# A nanobody against ferrous iron transport protein A

The target was ferrous iron transport protein A from Blattabacterium: MNLSNLKKGEKGIIKGYKNDNFPIKLLELGILPGVKFEILFVSIFYDPLCISYDQSCLALRKKEAENIIIEPI

The starting nanobody, numbered sequentially rather than by an antibody scheme: QVQLQESGGGLVQAGGSLRLSCATSTHLSNIDIMAWFRQAPGKEREFVAVLQIKEGYTDYANSVKNRFTISRDNAKNTVYLQMNSLKPEDTAVYYCAAWREDSDGGVEVMFANWGQGTQVTVSS

A model of the two together, with the target as the first chain:
């Protein structure tokens, strides 16, 4: 299950990245296995989507969100 | 980096109205998403409203739907939050945020920039 599968208000835990190839930029932004998040809003056509995690907010393109493996809570 | 400055906060009686402003350092056409958040003492920051600039799409938190309206003035590079029928529960510091596409590192993310906030206090 990937990050793009969740809707506004849904929560999850980061599990990994496609092919274990976590981009350094995401790691620097704190997108790590075990981090809990919430979907804050999803833009028109579900791209981009915005998540809250820890004290941060990040908007992601759908194609990048599709690469982030998650477990829903 | 986009600079954001909120204004328009203050003290208002319950049932009253305020309009918050978020001035940006760039043309709004250079911004993909503008949003308002708020944080009450002892609570986590919560989503209030979002405007997708190019598409004109808006959405709201259920707690403010039909009372708050997000809008913009392209000539002034400013986004607004019109707050009507204010309640004591709306008391918070209000923040605006902007997202624009960031090409740094090759990752397709939109980097958030935050303003300093403006206090809204609603007395009963």
């Amino acid at each position: 299950m990937n990050l793009s599968n969740l809707k506004k208000g849904e929560k999850g835990i980061i599990k990994g990245y496609k092919n274990d190839n976590f981009p350094i930029k995401l790691l620097e932004l704190g997108i790590l296995p075990g981090v809990k998040f919430e979907i804050l809003f999803v833009s028109i056509f579900y791209d981009p989507l915005c998540i809250s995690y820890d004290q941060s907010c990040l908007a992601l393109r759908k194609k990048e969100a599709e690469n982030i493996i998650i477990e829903p809570i | 980096q986009v600079q954001l400055q909120e204004s328009g906060g203050g003290l208002v009686q319950a049932g009253g109205s305020l309009r918050l402003s978020c001035a940006t350092s760039t043309h709004l056409s250079n911004i993909d998403i503008m949003a308002w958040f708020r944080q009450a003492p002892g609570k986590e920051r919560e989503f209030v409203a979002v405007l997708q600039i190019k598409e004109g799409y808006t959405d709201y938190a259920n707690s403010v739907k039909n009372r708050f309206t997000i809008s913009r003035d392209n000539a002034k590079n400013t986004v607004y939050l019109q707050m009507n029928s204010l309640k004591p529960e709306d008391t918070a510091v209000y923040y605006c945020a902007a997202w624009r596409e960031d090409s740094d590192g090759g990752v397709e993310v939109m980097f958030a920039n935050w303003g300093q906030g403006t206090q809204v206090t609603v007395s009963s």

All structures and binding outcomes here were predicted by a computer model, not measured.

## The charged residues and their neighbours

The first mutant, D104E in CDR3, performed on a par with the starting design in silico. The aspartate had formed a salt bridge with target K25, which the longer glutamate only grazed. Binder E101 also lost its bridge to target R61, while binder Q52 gained a backbone hydrogen bond with target D47. Neither bridge seemed essential, and the start remained the running best.

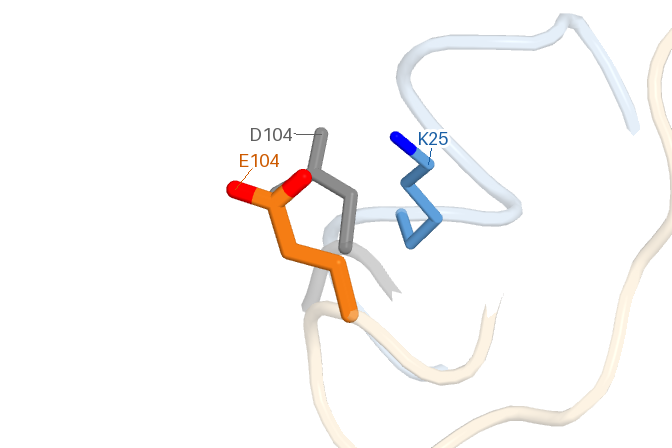
D104E beside target K25, with the old side chain in gray, the new one in orange and the target in blue. In every panel, a dashed line is a polar contact in that particular model; the discussion ignores those that don't recur across predictions.

Combining E55D and D59Y in CDR2 with V107Y in CDR3 gave a mutant that underperformed in silico. Binder E55 had only brushed target I44, but D59 had paired with target K8, and V107 had nestled against target P23, K25, L26 and E64. The model could not place the mutant reliably, so lost charge and added bulk were both suspects.

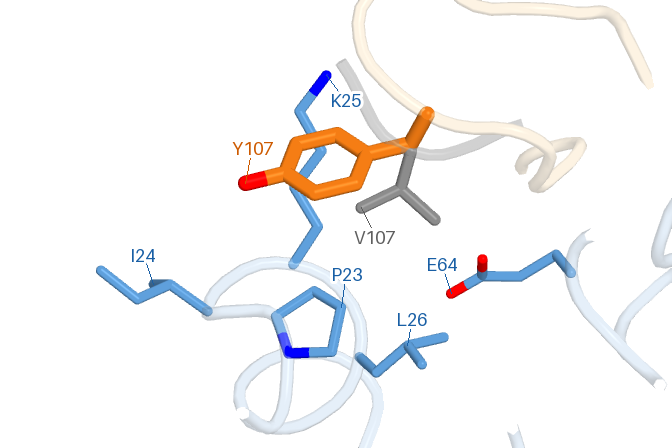
V107Y among target P23, K25, L26 and E64.

Y57F in CDR2 with E101I in CDR3 matched the running best in silico and was not kept. The phenylalanine retained the tyrosine's contact with target I44 and added S43, while the isoleucine gave up the salt bridge to target R61. The hydroxyl and the bridge both looked dispensable, though opposing effects could have cancelled.

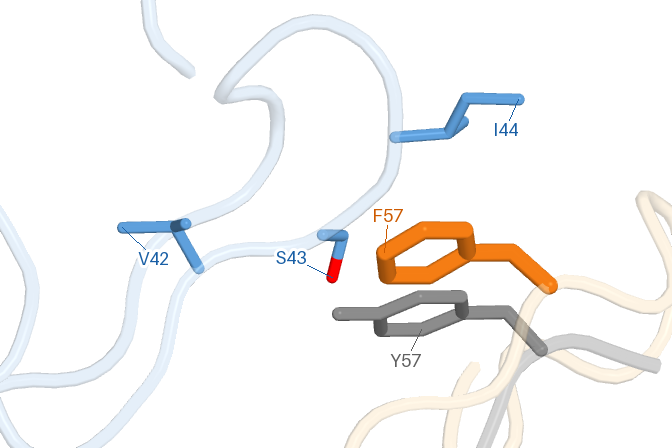
Y57F alongside target V42, S43 and I44.

Y57S and D59W, joined by A112P in CDR3, underperformed in silico. Serine removed the ring that lay against target I44, tryptophan removed the charge facing target K8, and proline constrained the backbone near target C57. No dependable binding mode emerged to show which mattered.

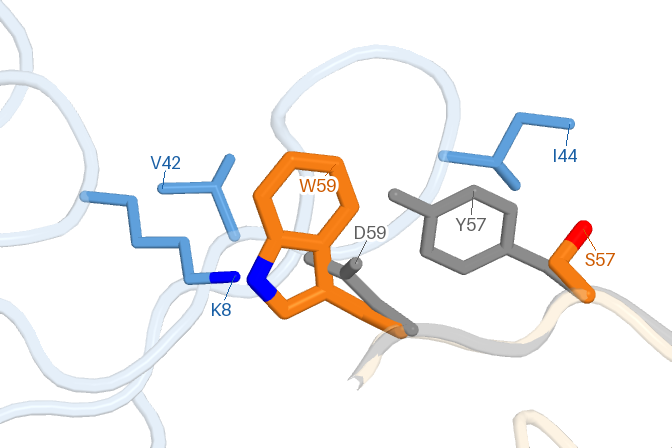
D59W and Y57S near target K8, V42 and I44, laid onto the earlier design's pose.

The next mutant carried E55D, plus D102H and V109M in CDR3, and it too underperformed in silico. Binder D102 had formed a salt bridge with target K25, and V109 had rested on target L58 and L60. With the mutant's placement uncertain, the contacts offered no explanation.

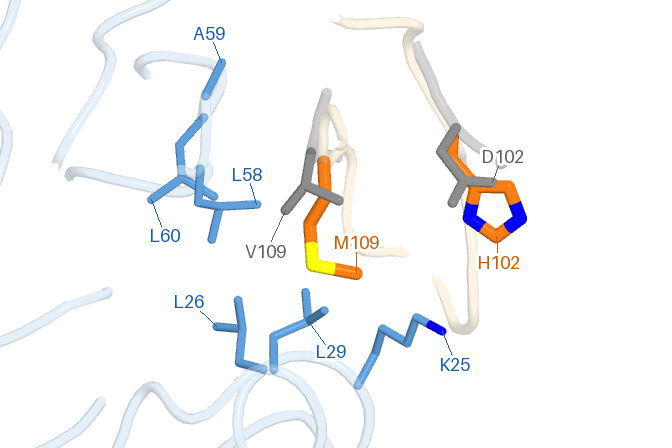
V109M and D102H near target K25, L58 and L60.

D59T, D102Y and the CDR3 substitution E108R together underperformed the running best in silico. They removed the acidic partners of target K8 and K25 and put a positive charge where E108 had lain against target R61, backbone bonded to backbone. Poorer charge matching was a plausible cause, but the model found no convincing arrangement.

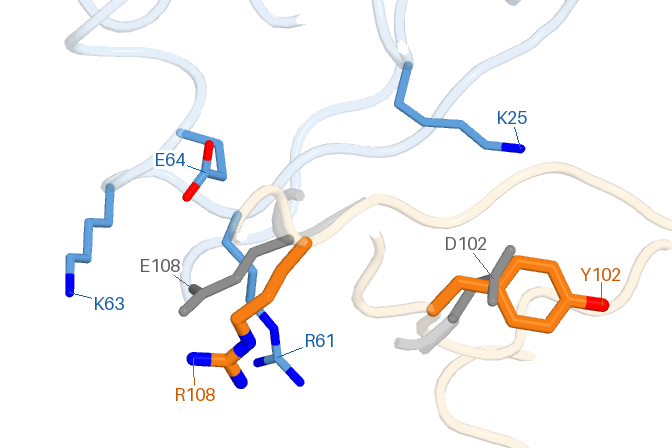
E108R and D102Y near target K25, R61 and E64.

A mutant with Y57D, D59W and D104Y also underperformed in silico, again without a trustworthy pose. It sacrificed the ring on target I44 and salt bridges to target K8 and K25. Every mutant that replaced binder D59 had lost ground, suggesting that its pairing with K8 mattered, although D59 was never changed alone.

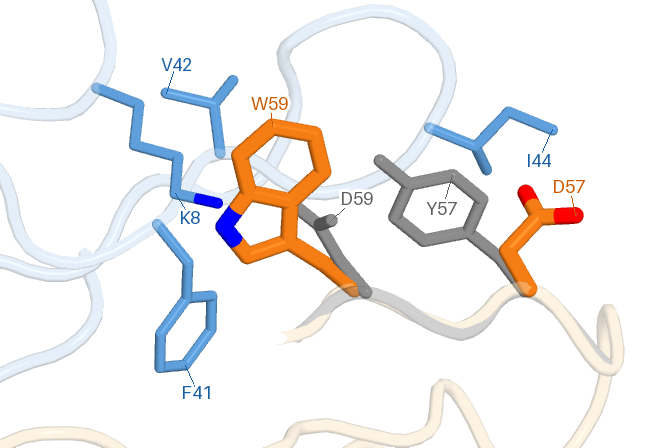
Y57D and D59W near target K8, F41 and I44, laid onto the earlier design's pose.

## CDR3 against the target's strands and helix

W99F and V109Y, both in CDR3, outperformed the starting design in silico by a wide margin and gave a new running best. The smaller ring at binder position 99 kept target C50 and A59 and exchanged F41 for C57. The tyrosine kept target L58, left L60 and reached K25 and L29 on the helix.

Nearby, binder F111 met target S56, and binder A112 formed a backbone hydrogen bond with target C57. The loop seemed to seat better along the strand, even though binder D104 now sat near the similarly charged target E28. Neither substitution could be credited alone.

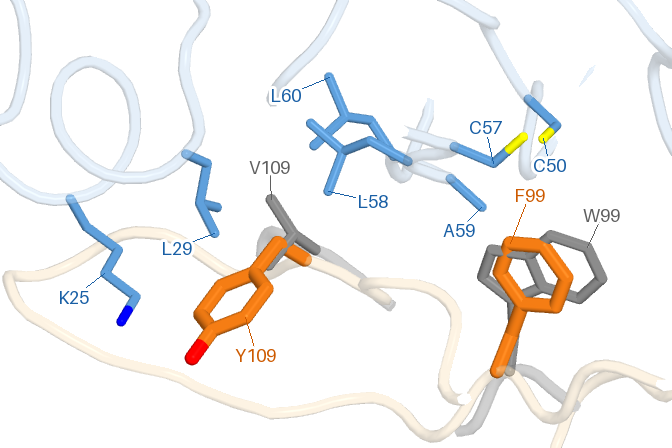
W99F and V109Y among target K25, L29, C50, C57, L58 and A59.

Enlarging the new ring with Y109W underperformed in silico. Tryptophan touched the same target residues, K25, L29 and L58, but binder F37 and F99 lost target C57, and D104 lost its salt bridge to target K25. The extra bulk may have nudged its neighbours out of place.

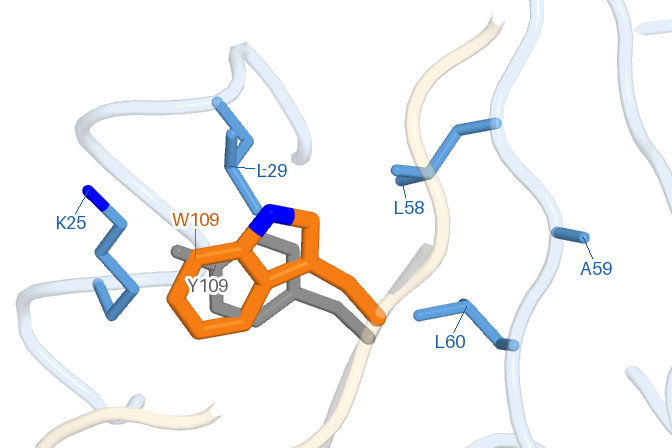
Y109W against target K25, L29 and L58.

## CDR2 and the target's F41–F45 stretch

Y57W outperformed the running best in silico and was carried forward. The tyrosine had covered target S43 and I44, whereas tryptophan extended over F41, V42 and F45 as well. Binder E55 also reached target F45, I33 regained target P48, and Q52 hydrogen-bonded to the backbone of target D47. This largely hydrophobic stretch probably suited a broader ring that could bury more of it.

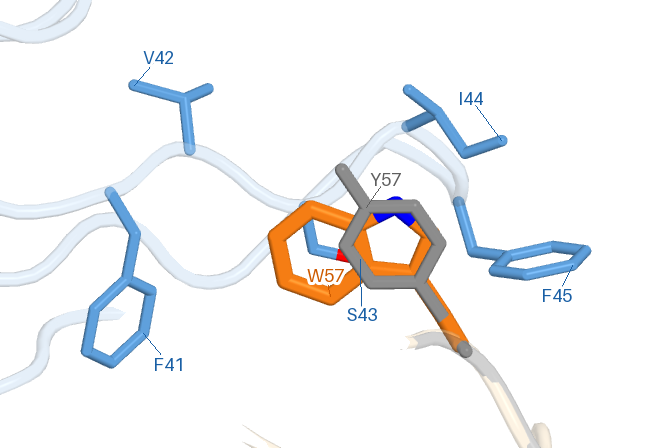
Y57W along target F41, V42, S43, I44 and F45.

## The CDR3 and CDR1 side chains around target A59

On that background, M110F in CDR3 underperformed in silico. Like methionine, phenylalanine contacted target P48, A59 and R61 and kept the backbone hydrogen bond to A59. Only binder Q52's bond to target D47 disappeared, so the contacts explained little. A flexible side chain may simply have fitted better than a rigid ring.

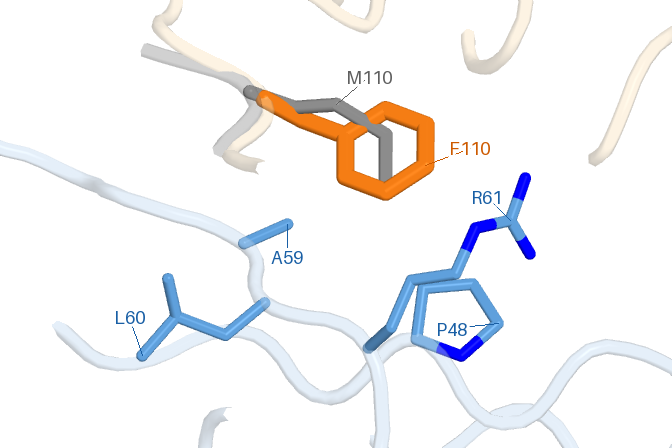
M110F beside target P48, A59, L60 and R61.

The CDR3 trio V107F, Y109F and F111W underperformed heavily in silico. Binder F107 added target K25 and L60 to the valine's contacts, F109 kept the tyrosine's partners, and W111 stayed on target L29, S56 and L58. More contact had not helped. Crowding or the missing tyrosine hydroxyl could have been responsible, but the contacts did not say.

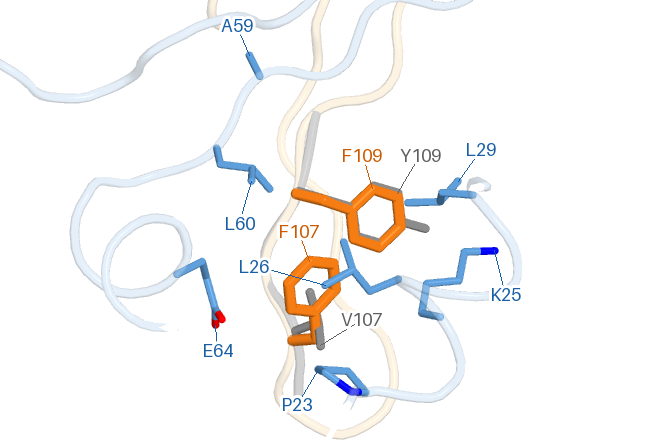
V107F and Y109F near target P23, K25, L26, L29 and L60.

With D32Q and I33L in CDR1 and F99Y in CDR3, the next mutant underperformed severely in silico. Binder D32 had paired with target R61, I33 had leaned on target F41 and P48, and F99 had sat against target C50, C57 and A59. A hydroxyl in that nonpolar spot might have been costly, but the mutant could not be positioned with confidence, and the cause remained open.

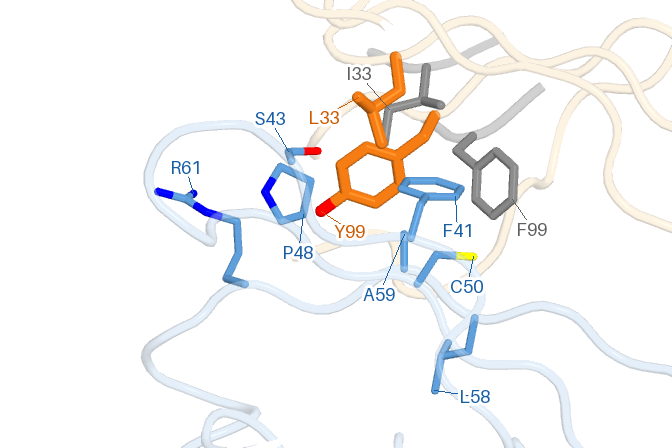
F99Y and I33L near target F41, P48, C50 and A59.

Pairing Y109I with M110F led to a large underperformance in silico. Isoleucine lost target L29 and touched L60 instead, much as the original valine had, while F110 added target L60. Binder I33 also left target F41, and W57 left target F45. The drop exceeded that of M110F alone, pointing to the missing ring at position 109.

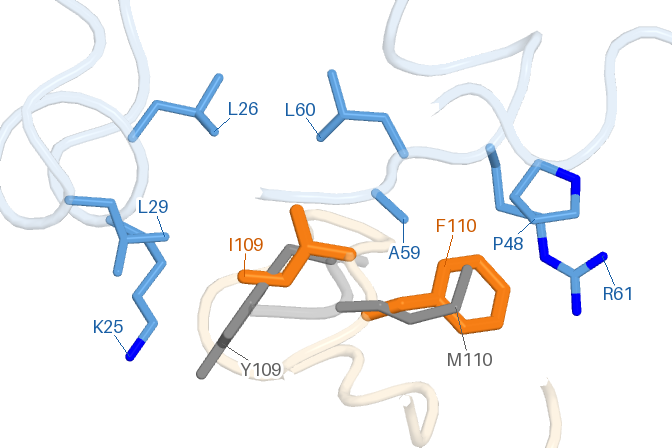
M110F and Y109I among target K25, L29, P48, A59 and L60.

E55S with M110F likewise underperformed in silico. The serine touched target Y46 where glutamate had touched F45. F110 kept its backbone bond to target A59, but neighbouring binder F111 came away from target S56 and L58. Since M110F had already underperformed alone, the serine was not necessarily to blame.

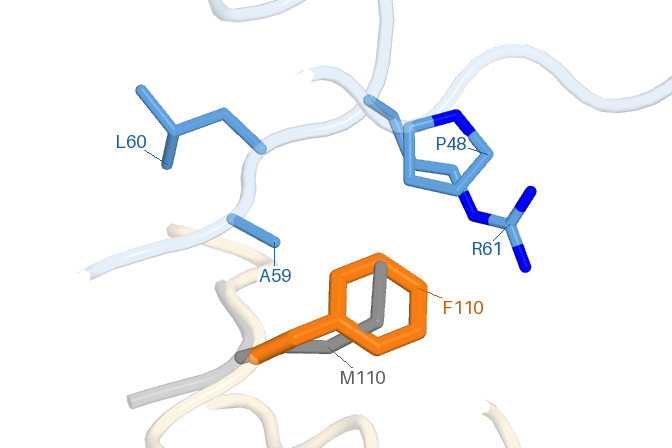
M110F near target P48, A59, L60 and R61.

## The target's P48 loop and the surface near E64

Q52L and E55S in CDR2, together with E108D in CDR3, outperformed the running best in silico and replaced it. Leucine traded hydrogen bonds with target S43 and D47 for nonpolar contact with P48. S55 made no lasting contact, and D108 stayed as peripheral as the glutamate had been. Binder M110 gained target L60, while I33 lost target P48 and W57 lost target F45. Leucine against proline was an appealing explanation, but it was never tested alone.

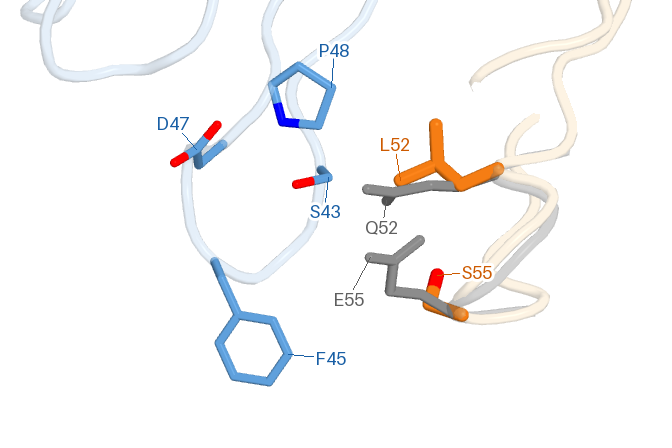
Q52L and E55S near target S43, F45, D47 and P48.

G106D in CDR3, combined with M110F, underperformed in silico. The glycine had skimmed target E64, and the aspartate found no stable partner. F110 reproduced the methionine's contacts, but binder D104 lost its salt bridge to target K25 and F111 lost target S56. M110F could have accounted for the decline, leaving the role of G106D unclear.

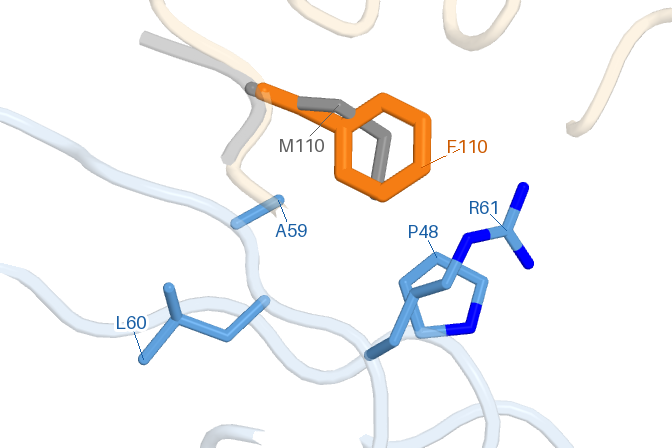
M110F facing target P48, A59, L60 and R61.

Y109I with M110L underperformed in silico by a long way. Isoleucine again swapped target L29 for L60, and leucine kept the backbone bond to target A59 but no longer reached P48. Binder D102 gained a salt bridge to target K25 and D108 a backbone bond to target R61, which evidently did not compensate.

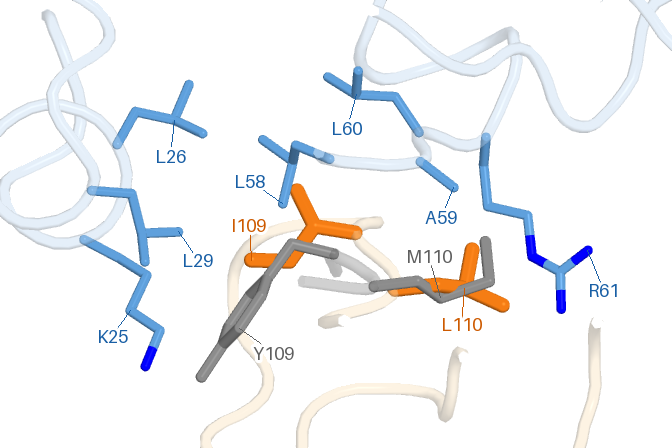
M110L and Y109I near target K25, L29, L58, A59 and L60.

## The whole interface

The best design overall carried Q52L, E55S, Y57W, W99F, E108D and V109Y. It far outperformed the start in silico, with a confidently predicted interface.

Its sequence: QVQLQESGGGLVQAGGSLRLSCATSTHLSNIDIMAWFRQAPGKEREFVAVLLIKSGWTDYANSVKNRFTISRDNAKNTVYLQMNSLKPEDTAVYYCAAFREDSDGGVDYMFANWGQGTQVTVSS

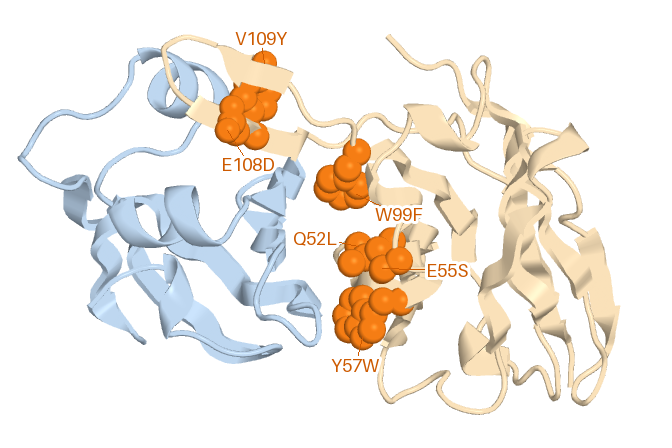
The final complex, with the target in pale blue, the binder in pale orange and side chains that differ from the start as orange spheres.

The predictions favor a binder that covers the target's hydrophobic strands with well-sized side chains. In CDR3, they favor phenylalanine at 99 against target C50, C57 and A59, together with tyrosine at 109 spanning target K25, L29 and L58. Flexible methionine suits 110, and the backbones of 110 and 112 bond to target A59 and C57. In CDR2, they favor tryptophan at 57 across target F41 to I44, and possibly leucine at 52 against target P48.

Among the charges, binder D59 opposite target K8 looks worth keeping, whereas the salt bridges from 101 and 104 seem negotiable. The predictions argue against phenylalanine at 110 and tryptophan at 109 and, on evidence from combined substitutions only, against isoleucine at 109, small polar residues at 57 and aromatic rings at 107.